Scientist: The site on the putative N-acetyltransferase YsnE mixes greasy and aromatic side chains with charged groups and loop backbone. A binder has to cover the nonpolar parts without leaving polar groups buried and unpaired.

The target sequence is MLVTTIREIQPKDNENVARVIRKVLEDLGVPKVGTAYADKALDQMFENYDVPRADYFVAEENGRIIGCAGIAQLENYEGNVCELQKMYFLEEARGKGLGIKMINRCLDRATEYGYEHCYLETMPYMEDAQKLYLKSGFHYIKEPMGNTGHYSCPVWMLKSL

The starting design, a 73-residue minibinder, is QPIEFDSPEAQRRFYRRQKAQLERLIRRLERDGADPRLIERLRRELREMEEKGPDDPSVFEPFNRRNMALAVR

In silico complex, binder last:
Amino acid sequence: MLVTTIREIQPKDNENVARVIRKVLEDLGVPKVGTAYADKALDQMFENYDVPRADYFVAEENGRIIGCAGIAQLENYEGNVCELQKMYFLEEARGKGLGIKMINRCLDRATEYGYEHCYLETMPYMEDAQKLYLKSGFHYIKEPMGNTGHYSCPVWMLKSL
Amino acid sequence: QPIEFDSPEAQRRFYRRQKAQLERLIRRLERDGADPRLIERLRRELREMEEKGPDDPSVFEPFNRRNMALAVR
């Protein structure tokens, strides 16, 4: 029987979280140079979220990290809005309901922090993720919030909390 | 540092995949009756992607964003 839990990231998780994120990026075909793949901040995910009103969570199956996601204050935006950030799951995590469990954990924490809305950006190629976000109560919006995107094709979604 | 692919073929393969997936998103939103203004904005994004082409590095700029959410199916 496989046991899965969602818990807050700890400093000991940094190496495994970075490995999960880079594996997912690699599976998506994201180049290793000049992209998020090479971002050294991925090696310090605990520290990145050790700030007020932010948390990062890991999904653990029998002691092995297979997914992660977090929330933090939306940067460069004056509203009471958090952002769902850096949500990554290994292929083996599919079909286990972990995505919805992780989103619910993140949104529950955002509500505990008093955020009024949760914002996210994703890519067009993340069709199943977008369906998950819709089922979680997110809706598409026409313009980005906070950091204005360039003319590439990010997808923007928002949920009232 | 500029985005580097393993080969020109890898770069063009990545571009084609992104373009096809944006096209699929647009079709899904049309089927589901989404706001026509959102659909038109996404069609403009697709046209811009096509105008830049697979060899213009700026077409891949979204992959430099640190906060972009990615999720599992």
């Amino acid at each position: 029987m496989l046991v899965t839990t969602i818990r807050e990231i700890q400093p000991k998780d940094n190496e495994n979280v970075a490995r999960v994120i880079r594996k997912v990026l690699e599976d998506l075909g994201v180049p290793k140079v000049g992209t998020a793949y090479a971002d050294k901040a991925l090696d310090q995910m605990f520290e990145n979220y050790d700030v007020p009103r932010a948390d990062y969570f890991v999904a653990e199956e029998n002691g092995r990290i297979i997914g992660c996601a977090g929330i933090a204050q939306l940067e460069n935006y004056e509203g009471n809005v958090c952002e769902l950030q850096k949500m990554y799951f290994l292929e083996e995590a599919r079909g286990k309901g972990l995505g919805i469990k992780m989103i619910n954990r993140c949104l529950d924490r955002a509500t505990e922090y008093g955020y009024e809305h949760c914002y996210l950006e994703t890519m067009p190629y993340m069709e199943d993720a977008q369906k998950l976000y819709l089922k979680s109560g997110f809706h598409y919006i026409k313009e980005p919030m906070g950091n204005t995107g360039h003319y590439s094709c990010p997808v923007w979604m928002l949920k009232s909390l | 540092q500029p985005i580097e692919f393993d080969s020109p073929e890898a770069q063009r393969r990545f571009y084609r995949r992104q373009k096809a997936q944006l096209e699929r998103l647009i079709r899904r939103l049309e089927r589901d009756g989404a706001d026509p203004r959102l659909i038109e904005r996404l069609r403009r994004e697709l046209r811009e992607m096509e105008e830049k082409g697979p060899d213009d590095p700026s077409v891949f700029e979204p992959f430099n964003r640190r906060n972009m959410a990615l999720a599992v199916r």

Colleague: Every structure and outcome here is a computed prediction, untested by experiment.

Scientist: The starting design has no reliable pose, so Gln21, in the binder's first helix, has no contacts to go on. Does Gln21Gly push the predicted affinity up or down?

Colleague: Up, by a lot, and this mutant becomes the working design. Gly21 only grazes target Pro124 and Tyr125. Glycine usually destabilizes a helix, so the likely benefit is room: without a side chain here, the helix can settle against that target loop.

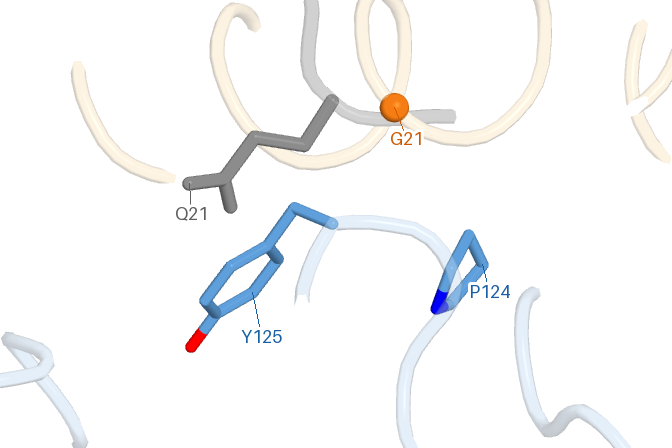
Gln21Gly near target Pro124 and Tyr125, with the old side chain in gray, the new residue in orange and target residues in blue. In every panel, a dashed line is a polar contact in that particular model; a bond that most other predictions lack is treated as absent in the text.

Scientist: Arg66, in the binder's C-terminal tail, makes a backbone hydrogen bond to target Lys86. Would Arg66Gln be expected to bind less well than the working design?

Colleague: No, about as well, so Arg66 stays. Glutamine keeps that bond and adds a hydrogen bond to target Asp39, which may only repay the cost of shedding water.

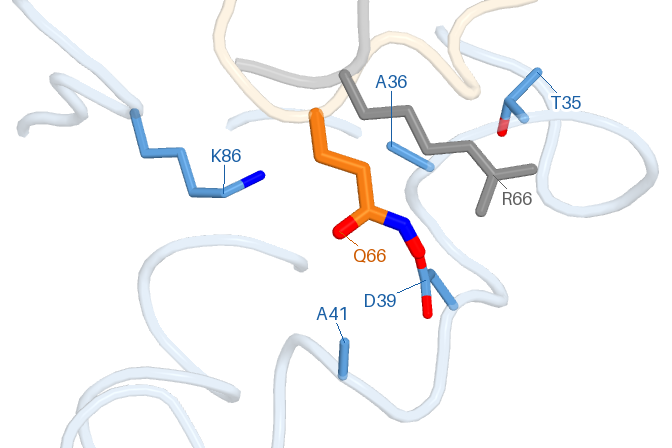
Arg66Gln with target Thr35, Ala36, Asp39, Ala41 and Lys86.

Scientist: In the binder, Leu25 in the first helix rests on target Tyr140, and Glu61 in the third brushes target His150 and Tyr151. The terminal Arg73 forms a salt bridge with target Asp128 and pairs backbones with target Gly95. True or false: Leu25Phe, Glu61Asp and Arg73Ser together would outperform the working design.

Colleague: False, the prediction is a tie, and none is kept. Phe25 spreads over target Pro124, Gln130, Tyr140 and Val155, Asp61 stays marginal, and Ser73 loses the arginine's bonds. Gains and losses may cancel.

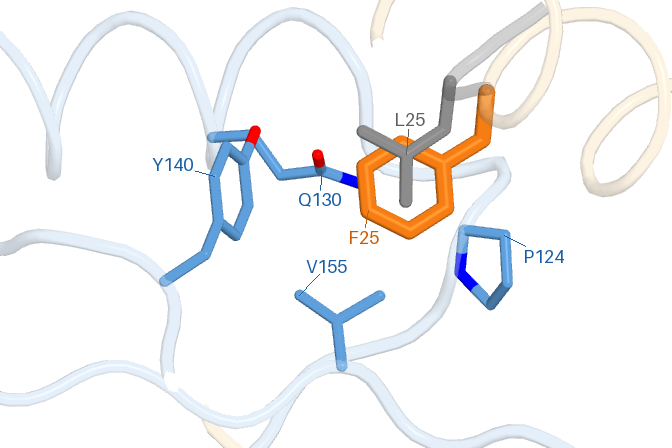
Leu25Phe with target Pro124, Gln130, Tyr140 and Val155.

Scientist: Asn64, in the binder's third helix, leans on target Tyr151. Answer with up, down or flat: how does Asn64Ile affect modelled binding?

Colleague: Flat, so it is dropped. Ile64 merely skims target Gly34, Thr35 and Ala36, probably burying too little surface to reward a hydrophobic side chain.

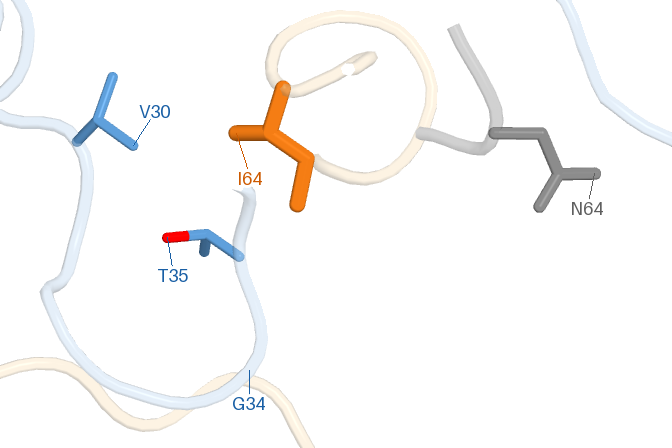
Asn64Ile with target Val30, Gly34 and Thr35, the old binder laid onto the new pose.

Scientist: At the binder's tip, Val72 lies against target Phe89 and Arg94, while Arg73 holds target Asp128 and Gly95. Up, down or flat: predicted binding after Val72Leu and Arg73Phe?

Colleague: Up, and both join the working design. Leu72 meets target Val24 and Leu28, and Phe73 nestles among target Met87, Phe89, Gly99, Asp128 and Leu132. Covering this largely nonpolar patch seems worth more than the salt bridge, though the credit belongs to the pair.

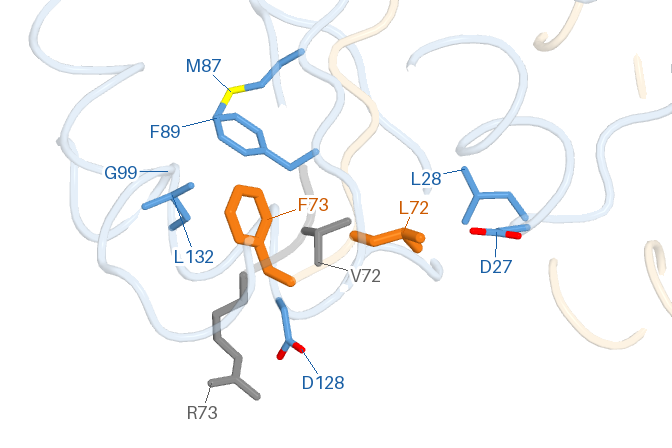
Val72Leu and Arg73Phe with target Leu28, Met87, Phe89, Asp128 and Leu132.

Scientist: Asp6, in the binder's N-terminal loop, has no lasting target contact. Does Asp6Glu weaken or strengthen the predicted grip?

Colleague: Neither, it is essentially unchanged, and Asp6 stays. The longer acid just reaches target Lys32, apparently too loosely to matter.

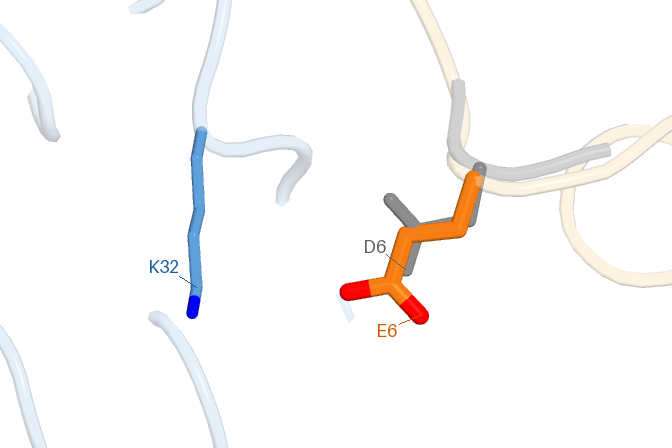
Asp6Glu with target Lys32.

Scientist: In that same loop, Glu4 pairs backbones with target Val33. Ala69 in the tail does so with target Glu121, and also bonds through its backbone to target Thr122 and Tyr133. Do Glu4Asp and Ala69Gln push computed affinity up or down?

Colleague: Down, so both are discarded. Asp4 keeps the same contacts. Gln69 hydrogen-bonds to the backbone of target Leu84, Gln85 and Lys86 but leaves target Tyr133, and binder Met68 loses its backbone pairing with target Lys86. The larger side chain may disturb the tail, although its effect isn't isolated.

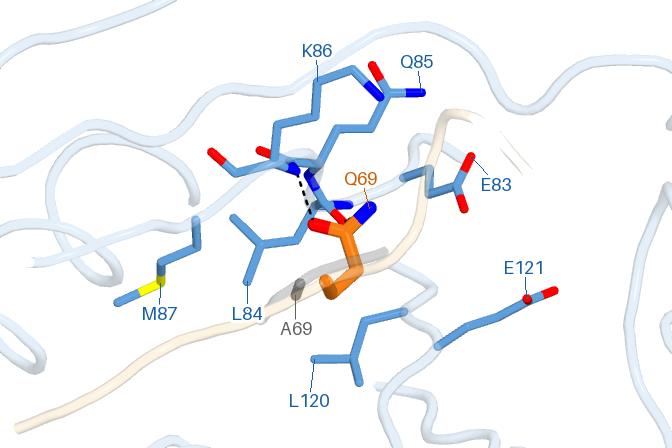
Ala69Gln with target Leu84, Gln85, Lys86 and Glu121.

Scientist: Gln18, in the binder's first helix, touches target Tyr125. In the tail, Ala69 and Ala71 pair backbones with target Glu121 and Met87 respectively. Would the Gln18Phe, Ala69Asn and Ala71Gly mutant bind less well?

Colleague: No, about as well in the prediction, so the working design stands. Phe18 covers target Met123, Pro124, Tyr125 and Pro154, while Asn69 and Gly71 lose their backbone bonds. Better helix packing may offset a looser tail.

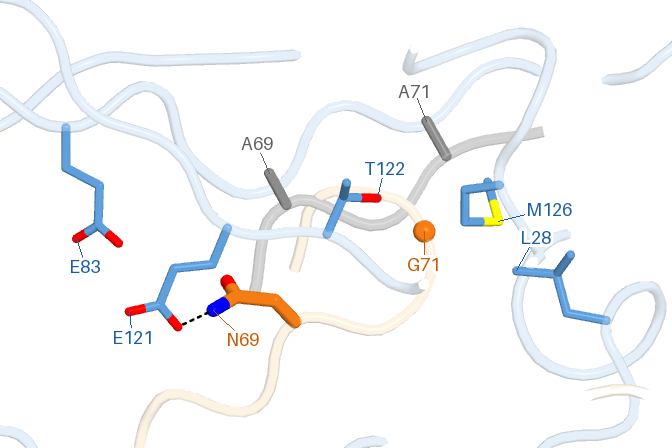
Ala69Asn and Ala71Gly with target Glu121, Thr122 and Met126, the old binder laid onto the new pose.

Scientist: Arg17, in the binder's first helix, hydrogen-bonds to the backbone of target Leu28 and lies against target Tyr125. In the tail, Met68 pairs with target Lys86 and touches target Glu121 and Met123, while Ala71 pairs with target Met87. True or false: Arg17Leu, Met68Val and Ala71Met would beat the working design.

Colleague: False, they are predicted to underperform and are left out. Met71 reaches target Ala129 and Leu132, but Leu17 hardly engages, and Val68 trades the methionine's contacts for target Cys153. The lost hydrogen bonds and packing plausibly outweigh the added burial.

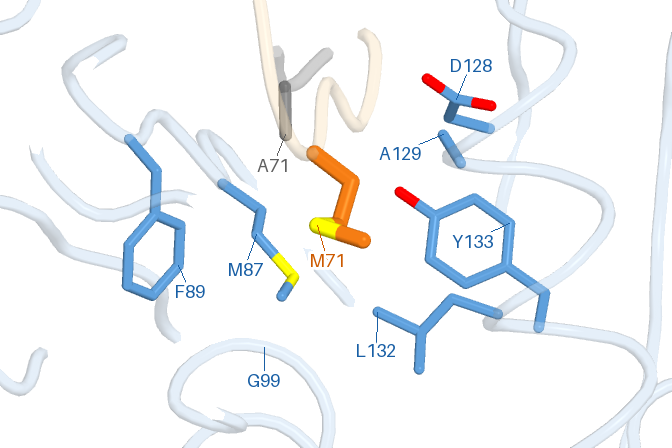
Ala71Met with target Met87, Phe89, Ala129 and Leu132.

Scientist: The tail's Asn67 pairs backbones with target Lys86 and touches target Gln85. Its Leu70 pairs with target Met87 and rests on target Met123. Answer with up, down or flat: how do Asn67Ile and Leu70Lys affect predicted binding?

Colleague: Down, so this mutant is set aside. The pose shifts and Lys70 forms a salt bridge with target Glu83, but Ile67 finds no steady partner and binder Met68 loses its hold. Here the new charge pair seems not to cover what the tail gives up.

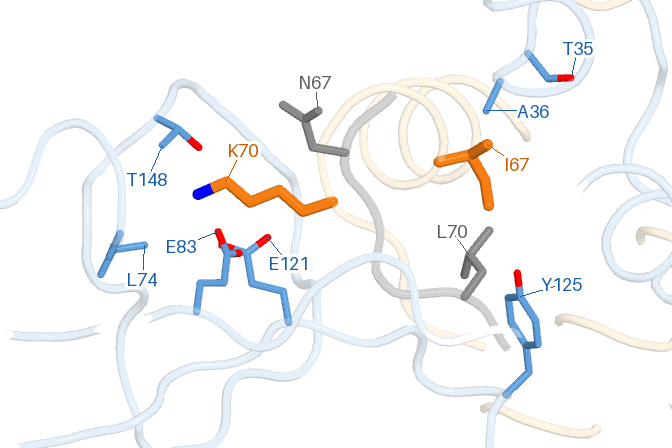
Asn67Ile and Leu70Lys with target Thr35, Ala36, Glu83 and Glu121, the old binder laid onto the new pose.

Scientist: Binder Glu4 pairs with target Val33. Arg28, in the first helix, hydrogen-bonds to target Gln130 and Tyr140, and Leu38, in the second, sits against target Tyr140 and Lys142. Up, down or flat: modelled binding after Glu4Phe, Arg28Met and Leu38Val?

Colleague: Flat, and none is kept. Phe4 preserves the backbone pairing, which needs no particular side chain. Met28 loses the hydrogen bonds but still touches target Tyr140, and Val38 adds target Ile141, perhaps in compensation.

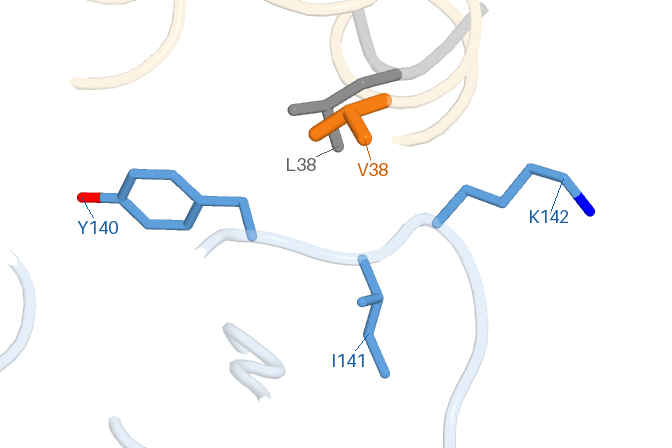
Leu38Val with target Tyr140, Ile141 and Lys142.

Scientist: Binder Gln18 still touches target Tyr125. Does Gln18Phe alone weaken or strengthen the expected grip?

Colleague: Neither, so the working design is unchanged. The ring lies across target Met123, Pro124 and Tyr125, a reasonable chemical match. The contacts don't clearly explain the lack of gain.

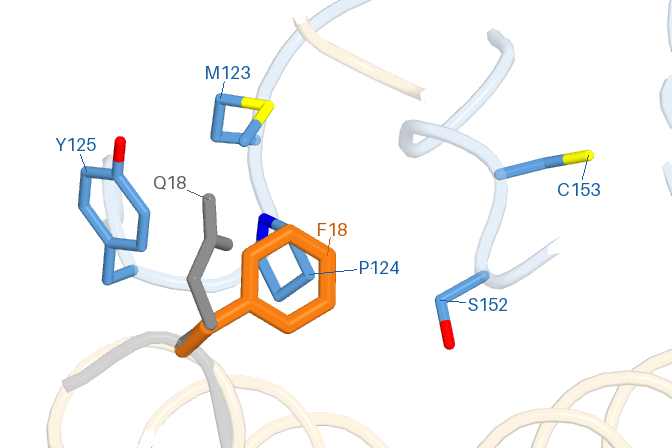
Gln18Phe with target Met123, Pro124 and Tyr125.

Scientist: Binder Arg17 holds target Leu28 and Tyr125, and binder Arg28 bonds to target Gln130 and Tyr140. Do Arg17Ala and Arg28Trp move predicted affinity up or down?

Colleague: Down, so both arginines stay. Ala17 loses touch with the target, and Trp28 lies against target Lys131 and Leu134 without the hydrogen bonds. Both mutants lacking Arg17 fare worse, suggesting that its reach and hydrogen bonding matter, but neither changes it alone.

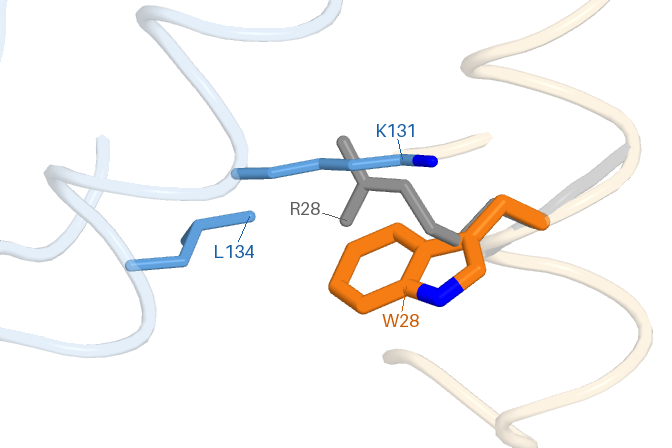
Arg28Trp with target Lys131 and Leu134, the old binder laid onto the new pose.

Scientist: Binder Gln18 touches target Tyr125, while binder Leu70 and Ala71 pair with the backbone of target Met87. Would combining Gln18Phe, Leu70Lys and Ala71Gly make it bind less well?

Colleague: No, it is predicted to bind better, and all three enter the working design. The pose shifts, with Phe18 covering target Met123, Pro124, Tyr125 and Pro154, Lys70 forming salt bridges with target Glu83 and Glu121, and Gly71 grazing target Lys86. Glycine's flexibility may help the lysine reach both acids. Each mutation has appeared in a mutant that ties or loses, so the benefit seems to depend on context.

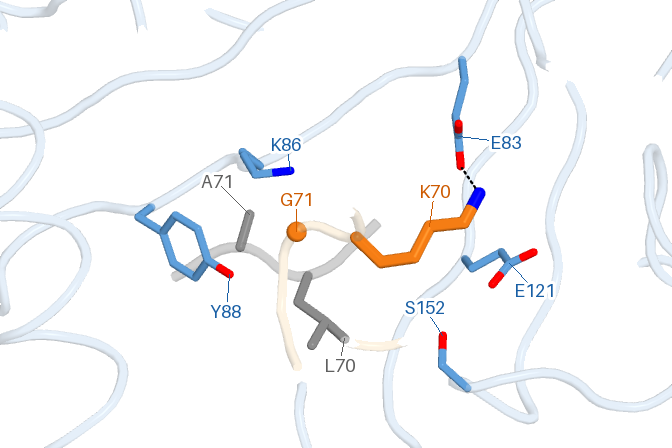
Leu70Lys and Ala71Gly with target Glu83, Lys86 and Glu121, the old binder laid onto the new pose.

Scientist: Phe5, in the binder's N-terminal loop, rests on target Pro31, and binder Leu25 on target Tyr140 and Val155. Arg37, in the second helix, sits against the like-charged target Lys142. True or false: Phe5Glu, Leu25Met and Arg37His would outperform the working design.

Colleague: False, they underperform in the prediction and are dropped. His37 removes the close like charge and Met25 adds target Pro124, but Glu5 leaves target Pro31, as does binder Ile3. Losing nonpolar cover on that proline is a plausible cause.

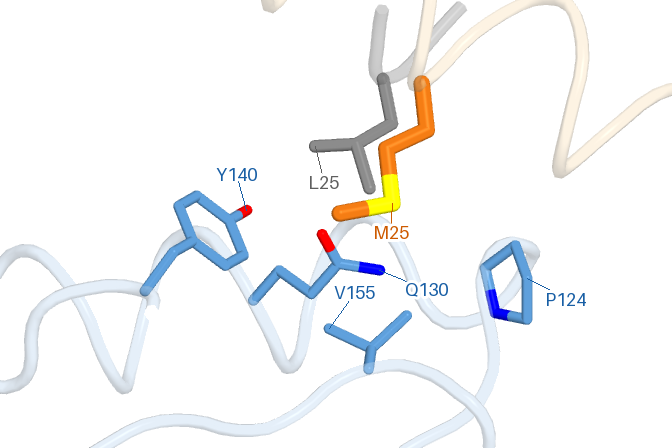
Leu25Met with target Pro124, Gln130, Tyr140 and Val155.

Scientist: Binder Ala69 now makes a backbone hydrogen bond to target Lys86. Answer with up, down or flat: how does Ala69Tyr affect computed binding?

Colleague: Flat, so alanine stays. The pose shifts, and Tyr69 contacts target Leu25 and Val30 and hydrogen-bonds with target Tyr88 and Tyr125. The tail seems to exchange one arrangement for a comparable one.

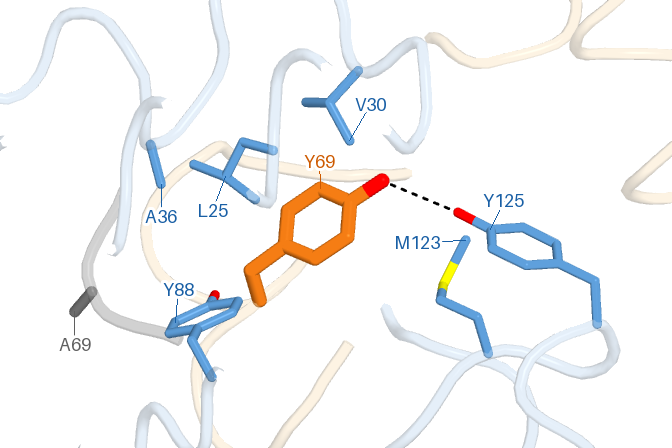
Ala69Tyr with target Leu25, Val30, Tyr88 and Tyr125, the old binder laid onto the new pose.

Scientist: Binder Leu38 sits against target Tyr140 and Lys142, and binder Arg66 now lies along target His150, bonding to its backbone. Up, down or flat: predicted binding after Leu38Phe and Arg66Val?

Colleague: Down, and neither is kept. Phe38 gains no partners, Val66 touches target Tyr151 without a hydrogen bond, and binder Phe18 and Leu25 lose some packing. The missing bond or the extra bulk could be responsible.

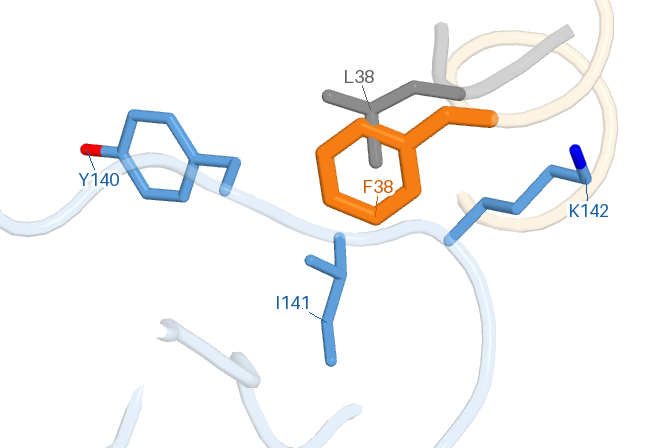
Leu38Phe with target Tyr140, Ile141 and Lys142.

Scientist: Ile3, in the binder's N-terminal loop, touches target Pro31 and Gly34, and binder Leu38 still meets target Tyr140 and Lys142. Do Ile3Val and Leu38Ile weaken or strengthen the modelled grip?

Colleague: Neither, so they aren't adopted. Both keep their partners and Ile38 adds target Ile141. Similar aliphatic side chains appear interchangeable here.

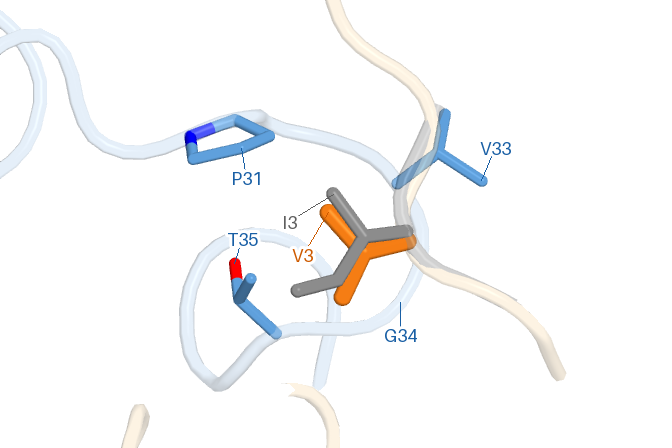
Ile3Val with target Pro31, Val33, Gly34 and Thr35.

Scientist: Which design comes out best overall?

Colleague: The one carrying Gln18Phe, Gln21Gly, Leu70Lys, Ala71Gly, Val72Leu and Arg73Phe. It is predicted to bind far better than the start, with a confidently modelled interface.

Its sequence is QPIEFDSPEAQRRFYRRFKAGLERLIRRLERDGADPRLIERLRRELREMEEKGPDDPSVFEPFNRRNMAKGLF

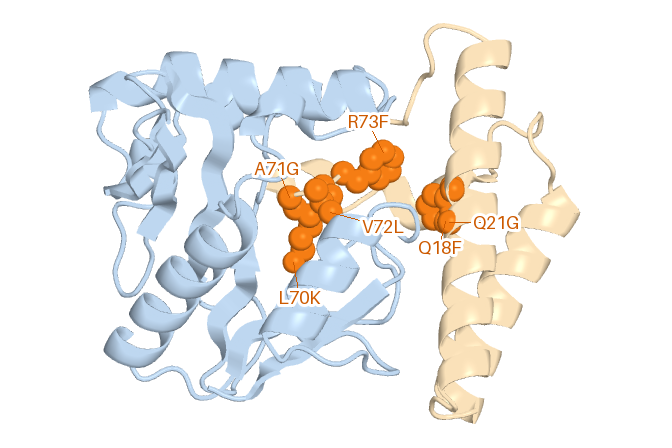
The final complex, with the target in pale blue, the binder in pale orange and side chains that differ from the start as orange spheres.

Scientist: What does this target want from a binder?

Colleague: Above all, the predictions favor leaving room beside target Pro124 and Tyr125, as binder Gly21 does. Around it, the best design puts Phe18 on that same loop, Leu25 and Leu38 on target Tyr140, and the long hydrogen-bond donor Arg17 at the backbone of target Leu28. Near the N-terminus, it covers target Pro31 with nonpolar Ile3 and Phe5, while position 4 pairs backbones with target Val33.

In the tail, the predictions favor Lys70 at target Glu83 and Glu121, in company with binder Gly71 and Phe18. They also favor a hydrophobic tip, whose partners depend on the pose: binder Phe73 ends up on target Val30 and Met123. They caution against shortening binder Arg17, putting an acid at position 5, or combining bulk at 38 with loss of Arg66, though each warning comes from grouped mutations. Extra contacts alone often leave predicted binding unchanged.